User: Here are a target, a sulfiredoxin from Sarcoptiformes, and a starting nanobody.

Target: MSSDKLTSIHTAQIDEIHDVPLIVIRRPIPPVLDEVKVKSLMETYKTNPNQIPPIDVMWIKGSEGGNYYYSFGGCHRFEAVKRLKMEKIKCKLFQTSADDLLFYLGTKPDLK

Nanobody: QVQLVESGGGLVRPGGSLRLSCAASGSLSSIFVAGWYRQAPGKQRELVARILREGFARYADSVKGRFTISRDNAKNAVYLQMNSLKPEDTAVYYCNAGYTLSSRNSYWGQGTQVTVSS

Here is the predicted structure of the unmutated complex.
């Protein structure tokens, strides 16, 4: 290894918060839910939703221009929104490639 | 600017255990993705494990079932519990962290030596 181990520099990255329809969010990992926590979040979504942080969502541009959305965390927030029959959930989008997803999915999806 | 500091390396016999720690300092207290890589002498650096901010973790096949990555949100720290260590696990272990999975920049620690030997 070289004598200089500086491997990165601090950079600003534009991460925007969006209201994303639940139906487009793929969640490949079954959730493990604490019912008390889900019910508490459901009440907060009704009374003061701005206190609830956005869930992290990986956004992939497909090879032919499609948009794909994957979430691996935020299962209690997602479940709360789903039970409340809300159409959208507040998300922070992180642009990701299909290659980066390989490590998490175990296969590289063919996304167009 | 972010600095990553690894600790917990050392010499251990085969079958033993070690726990590595990685503490992040600076403006990245909310690291999105963190992981451990290792590099044995004369080999390329290889991914060992990654963990997302919300706790989802994945492992290289060679360590699955023996190593556990975890995160302490209060301390913005990442850990690697290494059990059932083998001589093949001997390497310098590096912490890596960044804002996104595909960020243009990620941050590396200086490494901590793990030696598994009789």

How does the nanobody sit?

Expert: It has no well-defined position on the target, so no contacts can be assigned. All structures and binding changes here are computed, not measured. Numbering runs sequentially along each chain, without an antibody scheme.

User: Call the best design so far the template. The first trial makes the binder replacements L28H in CDR1 and R58M in CDR2. Summarise the predicted consequence.

Expert: Reduced binding is predicted. The binder remains unplaced, leaving no contacts to explain why.

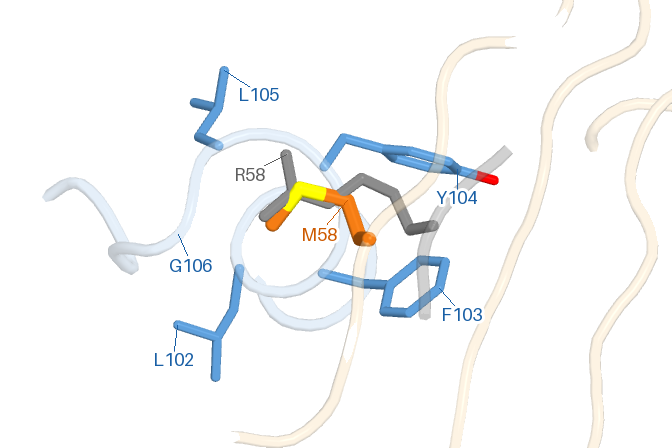
R58M near target F103 and Y104, with the old side chain gray, the new one orange and target residues blue. In every panel, a dashed line is a polar contact in that particular model; the description keeps to bonds found in a majority of the models.

User: Would E54N and F56L in CDR2, with N105D in CDR3, help or hurt?

Expert: They are predicted to hurt. Again no reliable placement emerges, and the cause is unclear.

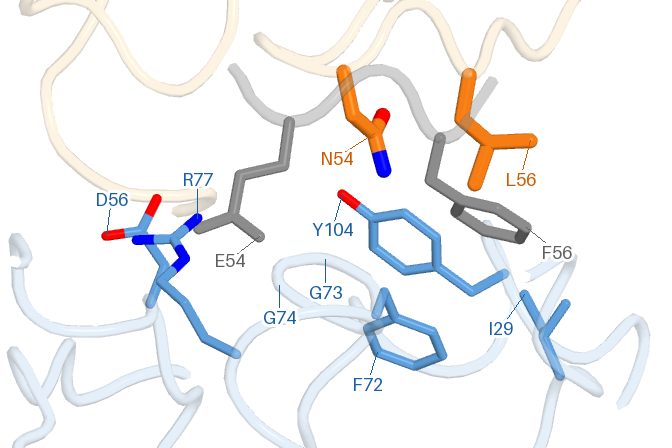
E54N and F56L near target I29, D56, F72 and R77.

User: Up, down, or flat: binding after R53K in CDR2 and Y107F in CDR3?

Expert: Down, as modelled. Both replacements are conservative, and with the binder still unsettled, neither can be singled out.

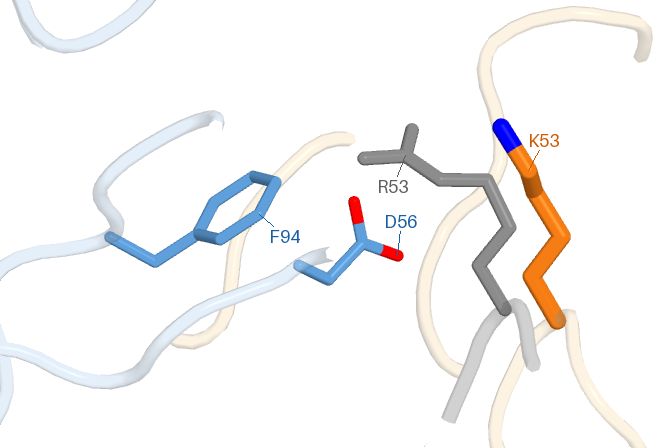
R53K near target D56 and F94.

User: Would V33A and A34V in CDR1, with R58A, make it bind any differently?

Expert: Yes, more strongly in the prediction, and this becomes the template. The binder now has a definite position, with A58 against target helix residues F103 and Y104. Its A33 and V34 make no lasting target contact. A methyl group may fit against those rings where arginine cannot, though the CDR1 replacements could also help by shaping their loop.

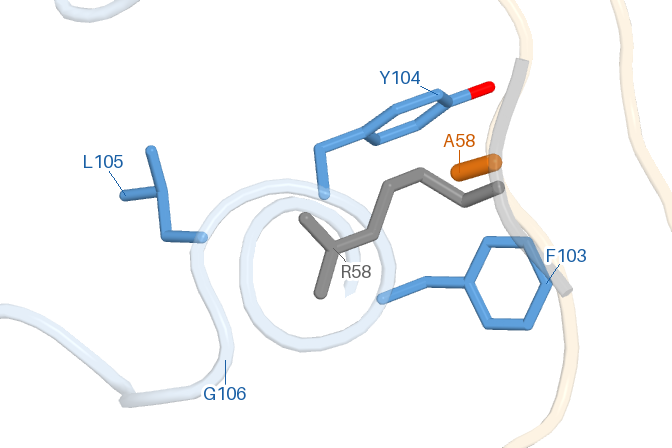
R58A beside target F103 and Y104.

User: Alongside A58, binder F56 rests against target I29, F72 and Y104. Identify the impact of F56I with A58D.

Expert: Predicted binding strength decreases sharply, and the placement is lost. Removing a ring and adding a charge probably both suit this hydrophobic patch poorly.

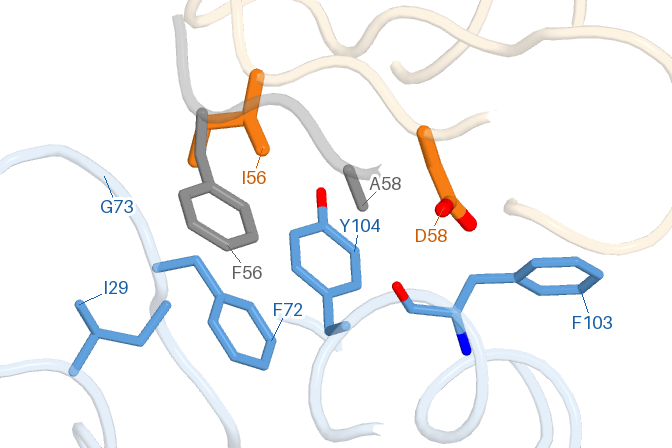
F56I and A58D near target I29, F72, F103 and Y104.

User: Binder R53 forms a salt bridge with target D56, close to the like charge of target K92. Binder N105 has no regular partner. Summarise the consequence of R53P with N105S.

Expert: Greatly reduced binding is predicted, with no dependable placement. Proline cannot form that bridge and restricts the backbone, making it the likelier culprit.

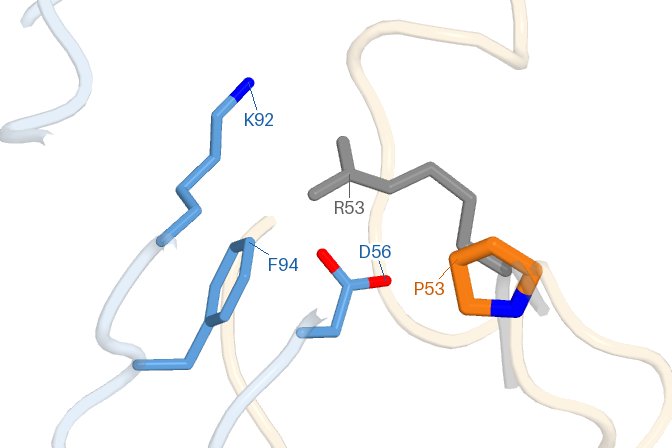
R53P overlaid on the template's pose, near target D56, K92 and F94.

User: In CDR3, Y99 grazes target A12 and F94, while S102 holds no contact. Would Y99R with S102K help or hurt?

Expert: They are predicted to help, and both enter the template. R99 just brushes target F94, while K102 lies against target Q95 and hydrogen-bonds to it. In CDR2, R50 gains packing and a hydrogen bond with target Y104. Those additions may explain the gain, but neither replacement earns sole credit.

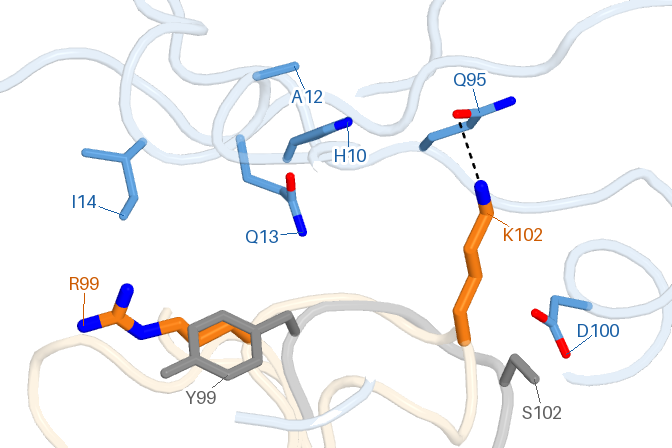
Y99R and S102K near target A12, Q95 and D100.

User: F32 in CDR1 covers target strand residues D56, M58 and F94, and binder R99 skims that same F94. Up, down, or flat after F32L with R99Y?

Expert: Far down, as computed, with no clear placement. Leucine offers less surface, and tyrosine removes a charge, but their effects cannot be separated here.

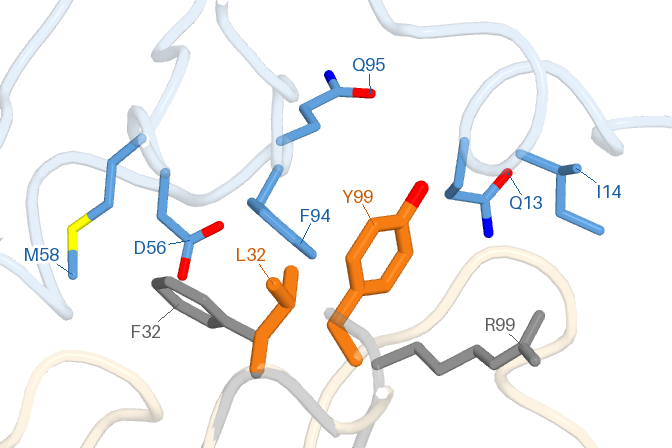
F32L and R99Y overlaid on the template's pose, near target D56, M58 and F94.

User: The template keeps F32 on those strands, and its R104 in CDR3 has no stable contact. Would F32H with R104Q bind any differently?

Expert: Yes, far more weakly in the prediction, and its position becomes uncertain. Histidine may be too polar for target M58 and F94, although R104Q could contribute.

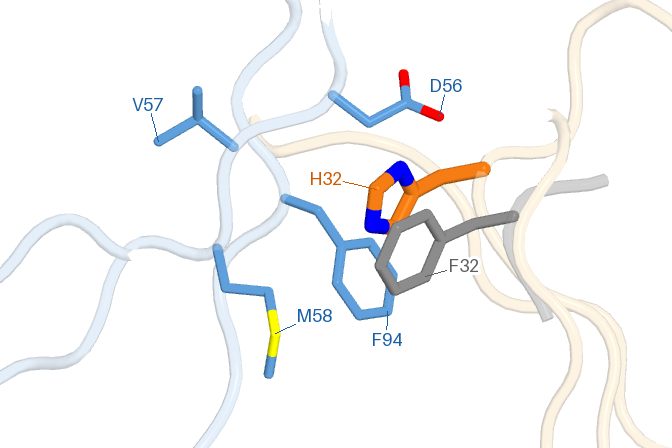
F32H beside target D56, M58 and F94.

User: Binder S103 in CDR3 also lacks a regular partner. Identify the impact of S103T together with F32L and R99Y, the pair near target F94.

Expert: Expected binding strength decreases steeply, and no settled interface remains. Adding threonine does not rescue that pair.

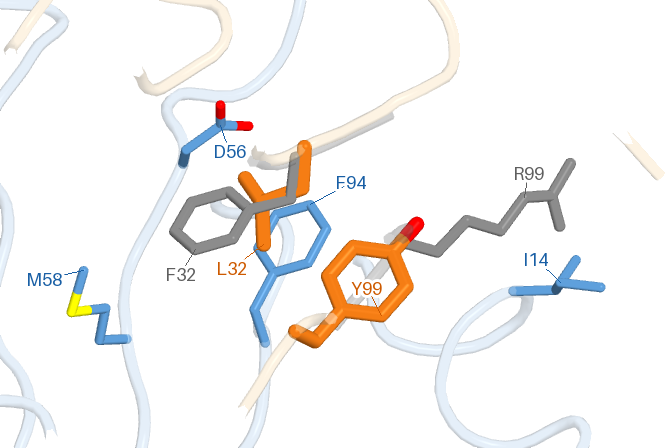
R99Y and F32L overlaid on the template's pose, near target I14, D56, M58 and F94.

User: Binder R50 salt-bridges to target D100, and both leans on and hydrogen-bonds to target Y104. Binder N105 remains unengaged. Summarise the consequence of R50M with N105Q.

Expert: Much reduced binding is predicted, without a firm placement. Methionine is long but cannot reproduce arginine's polar interactions, which plausibly accounts for the loss.

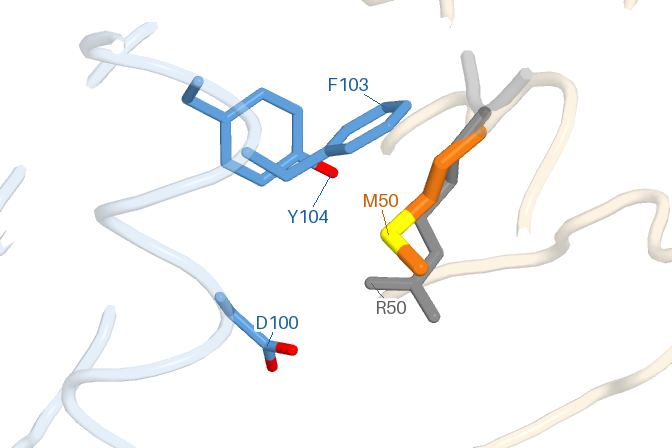
R50M near target D100, F103 and Y104.

User: Binder R50 and A58 both meet the target helix carrying D100, F103 and Y104. Would R50T with A58Q help or hurt?

Expert: They are predicted to hurt badly, leaving the binder unplaced. Threonine probably lacks arginine's reach, while glutamine may crowd the aromatic rings.

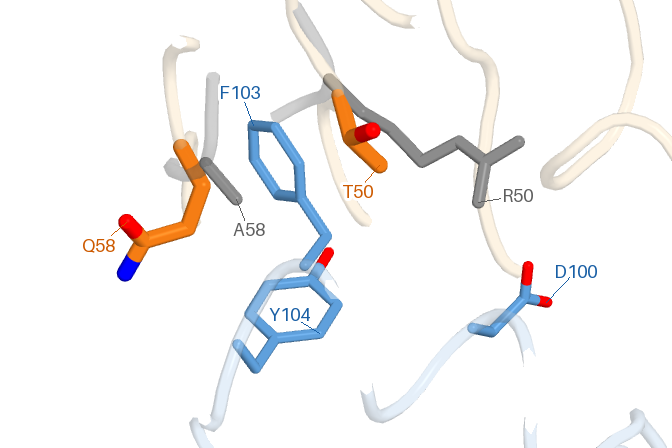
R50T and A58Q near target D100, F103 and Y104.

User: Binder E54 salt-bridges to target R77, hydrogen-bonds to the target's G74 backbone, and lies against its G73 and like-charged D56. Binder R53 pairs with that D56. Up, down, or flat after R53K with E54Y?

Expert: Far down in the prediction, with no trustworthy interface. Tyrosine gives up the charge pairing and may be too bulky beside the glycine loop. Lysine stays positive but may bridge less well.

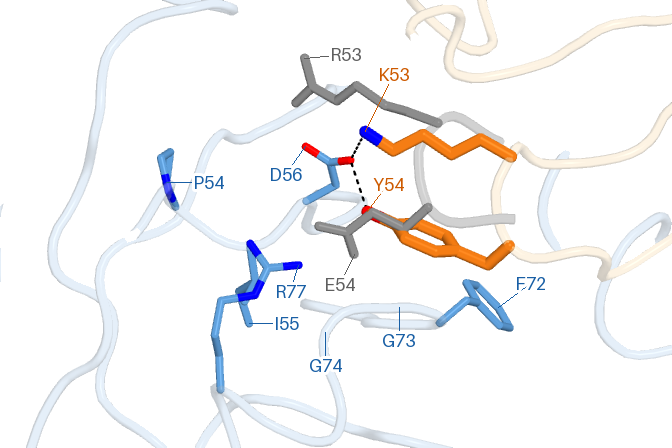
E54Y and R53K near target D56, G73, G74 and R77.

User: In CDR2, F56 sits against target I29, F72 and Y104, while Y59 lightly touches target F103. Would F56V with Y59I bind any differently?

Expert: Yes, more weakly, as modelled, and the placement becomes unreliable. Valine is probably too short to span the patch that phenylalanine covers, though Y59I may matter too.

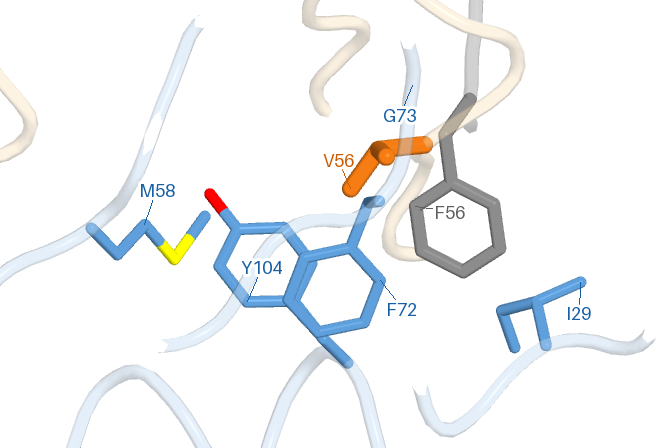
F56V overlaid on the template's pose, near target I29, F72 and Y104.

User: Starting from those same contacts, identify the impact of F56Y with Y59W.

Expert: Predicted binding strength decreases greatly, and the binder has no clear seat. Keeping both residues aromatic is not enough: the added hydroxyl may be hard to bury, or tryptophan may be too large.

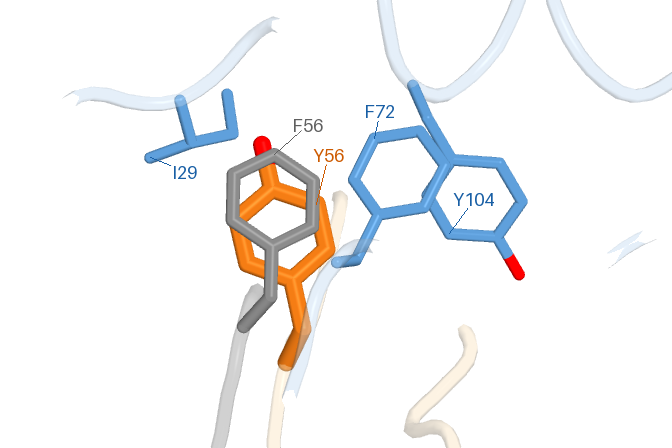
F56Y beside target I29, F72 and Y104.

User: Binder R50 still engages target D100 and Y104, and binder A58 meets target F103 and Y104. Summarise the consequence of R50Y with A58M.

Expert: Sharply reduced binding is expected, with the placement unresolved. Tyrosine cannot keep the salt bridge, and methionine, although hydrophobic, may overfill alanine's space.

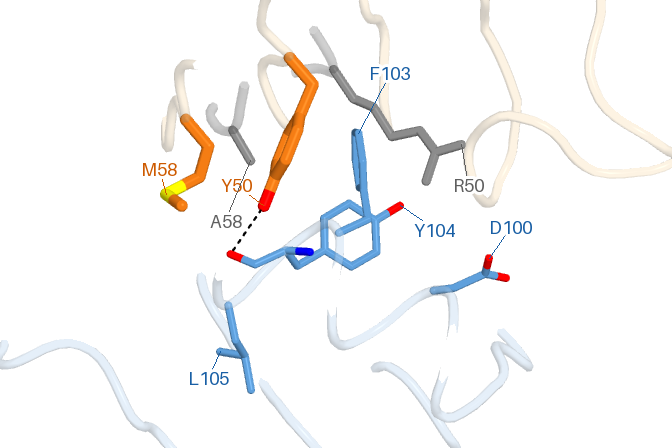
R50Y and A58M near target D100, F103 and Y104.

User: Binder F32 lies on target D56, M58 and F94, and binder K102 touches and hydrogen-bonds to target Q95. Would F32L with K102S help or hurt?

Expert: They are predicted to help greatly, and this becomes the template. L32 keeps the same partners, while S102 only grazes target D100. The binder shifts, losing its R50 bridge to target D100, its L52 contact with target M58 and its E54 hydrogen bond to target G74.

The contacts alone do not explain the gain; perhaps the smaller side chains allow a better overall fit. F32L fares poorly alongside binder Y99 and K102 but well alongside R99 and S102, so the combination seems to matter.

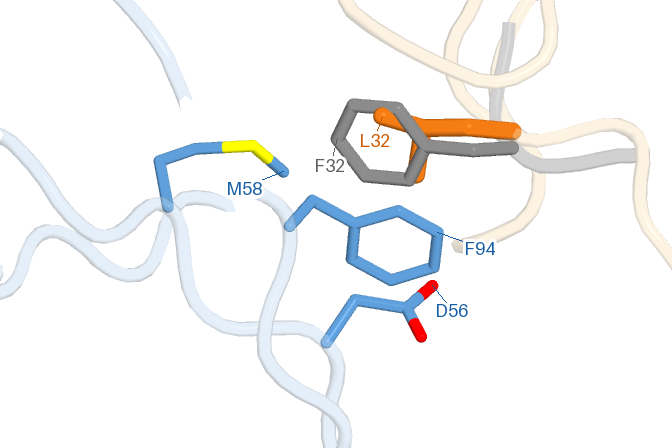
F32L beside target D56, M58 and F94.

User: Which design is best overall?

Expert: This latest template, which carries F32L, V33A, A34V, R58A and Y99R. It is predicted to bind far better than the start, with a confidently modelled interface.

Final design: QVQLVESGGGLVRPGGSLRLSCAASGSLSSILAVGWYRQAPGKQRELVARILREGFAAYADSVKGRFTISRDNAKNAVYLQMNSLKPEDTAVYYCNAGRTLSSRNSYWGQGTQVTVSS

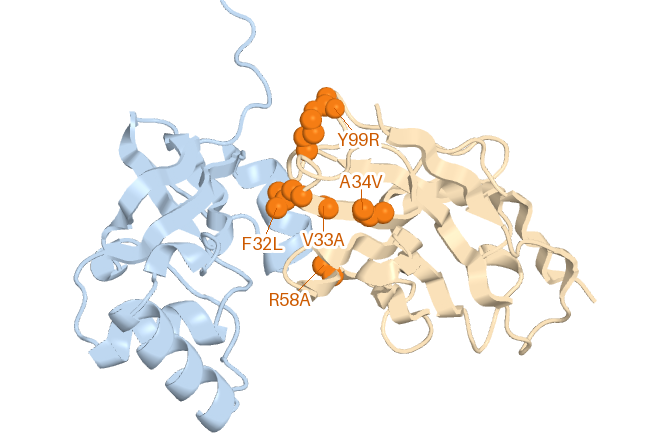
The final complex, with the target pale blue, the binder pale orange and side chains that differ from the start as orange spheres.

User: What does this target want from a binder?

Expert: The predictions favor hydrophobic cover for the target's aromatic surface. Binder F56 meets target I29, F72 and Y104, and a small A58 fits against target F103 and Y104. Binder L47, R50 and L52 add packing on these rings. Binder L32, favored in combination with R99 and S102, covers target D56, M58 and F94, while binder L101 reaches target M58, T96 and Y104.

They also favor complementary charges in CDR2, with R53 facing target D56 and E54 facing target R77.

On the binder, they argue against larger or charged residues at 58, histidine at 32, and replacing R50, R53, E54 or F56. Because every trial combines replacements, these preferences at single positions remain inferences.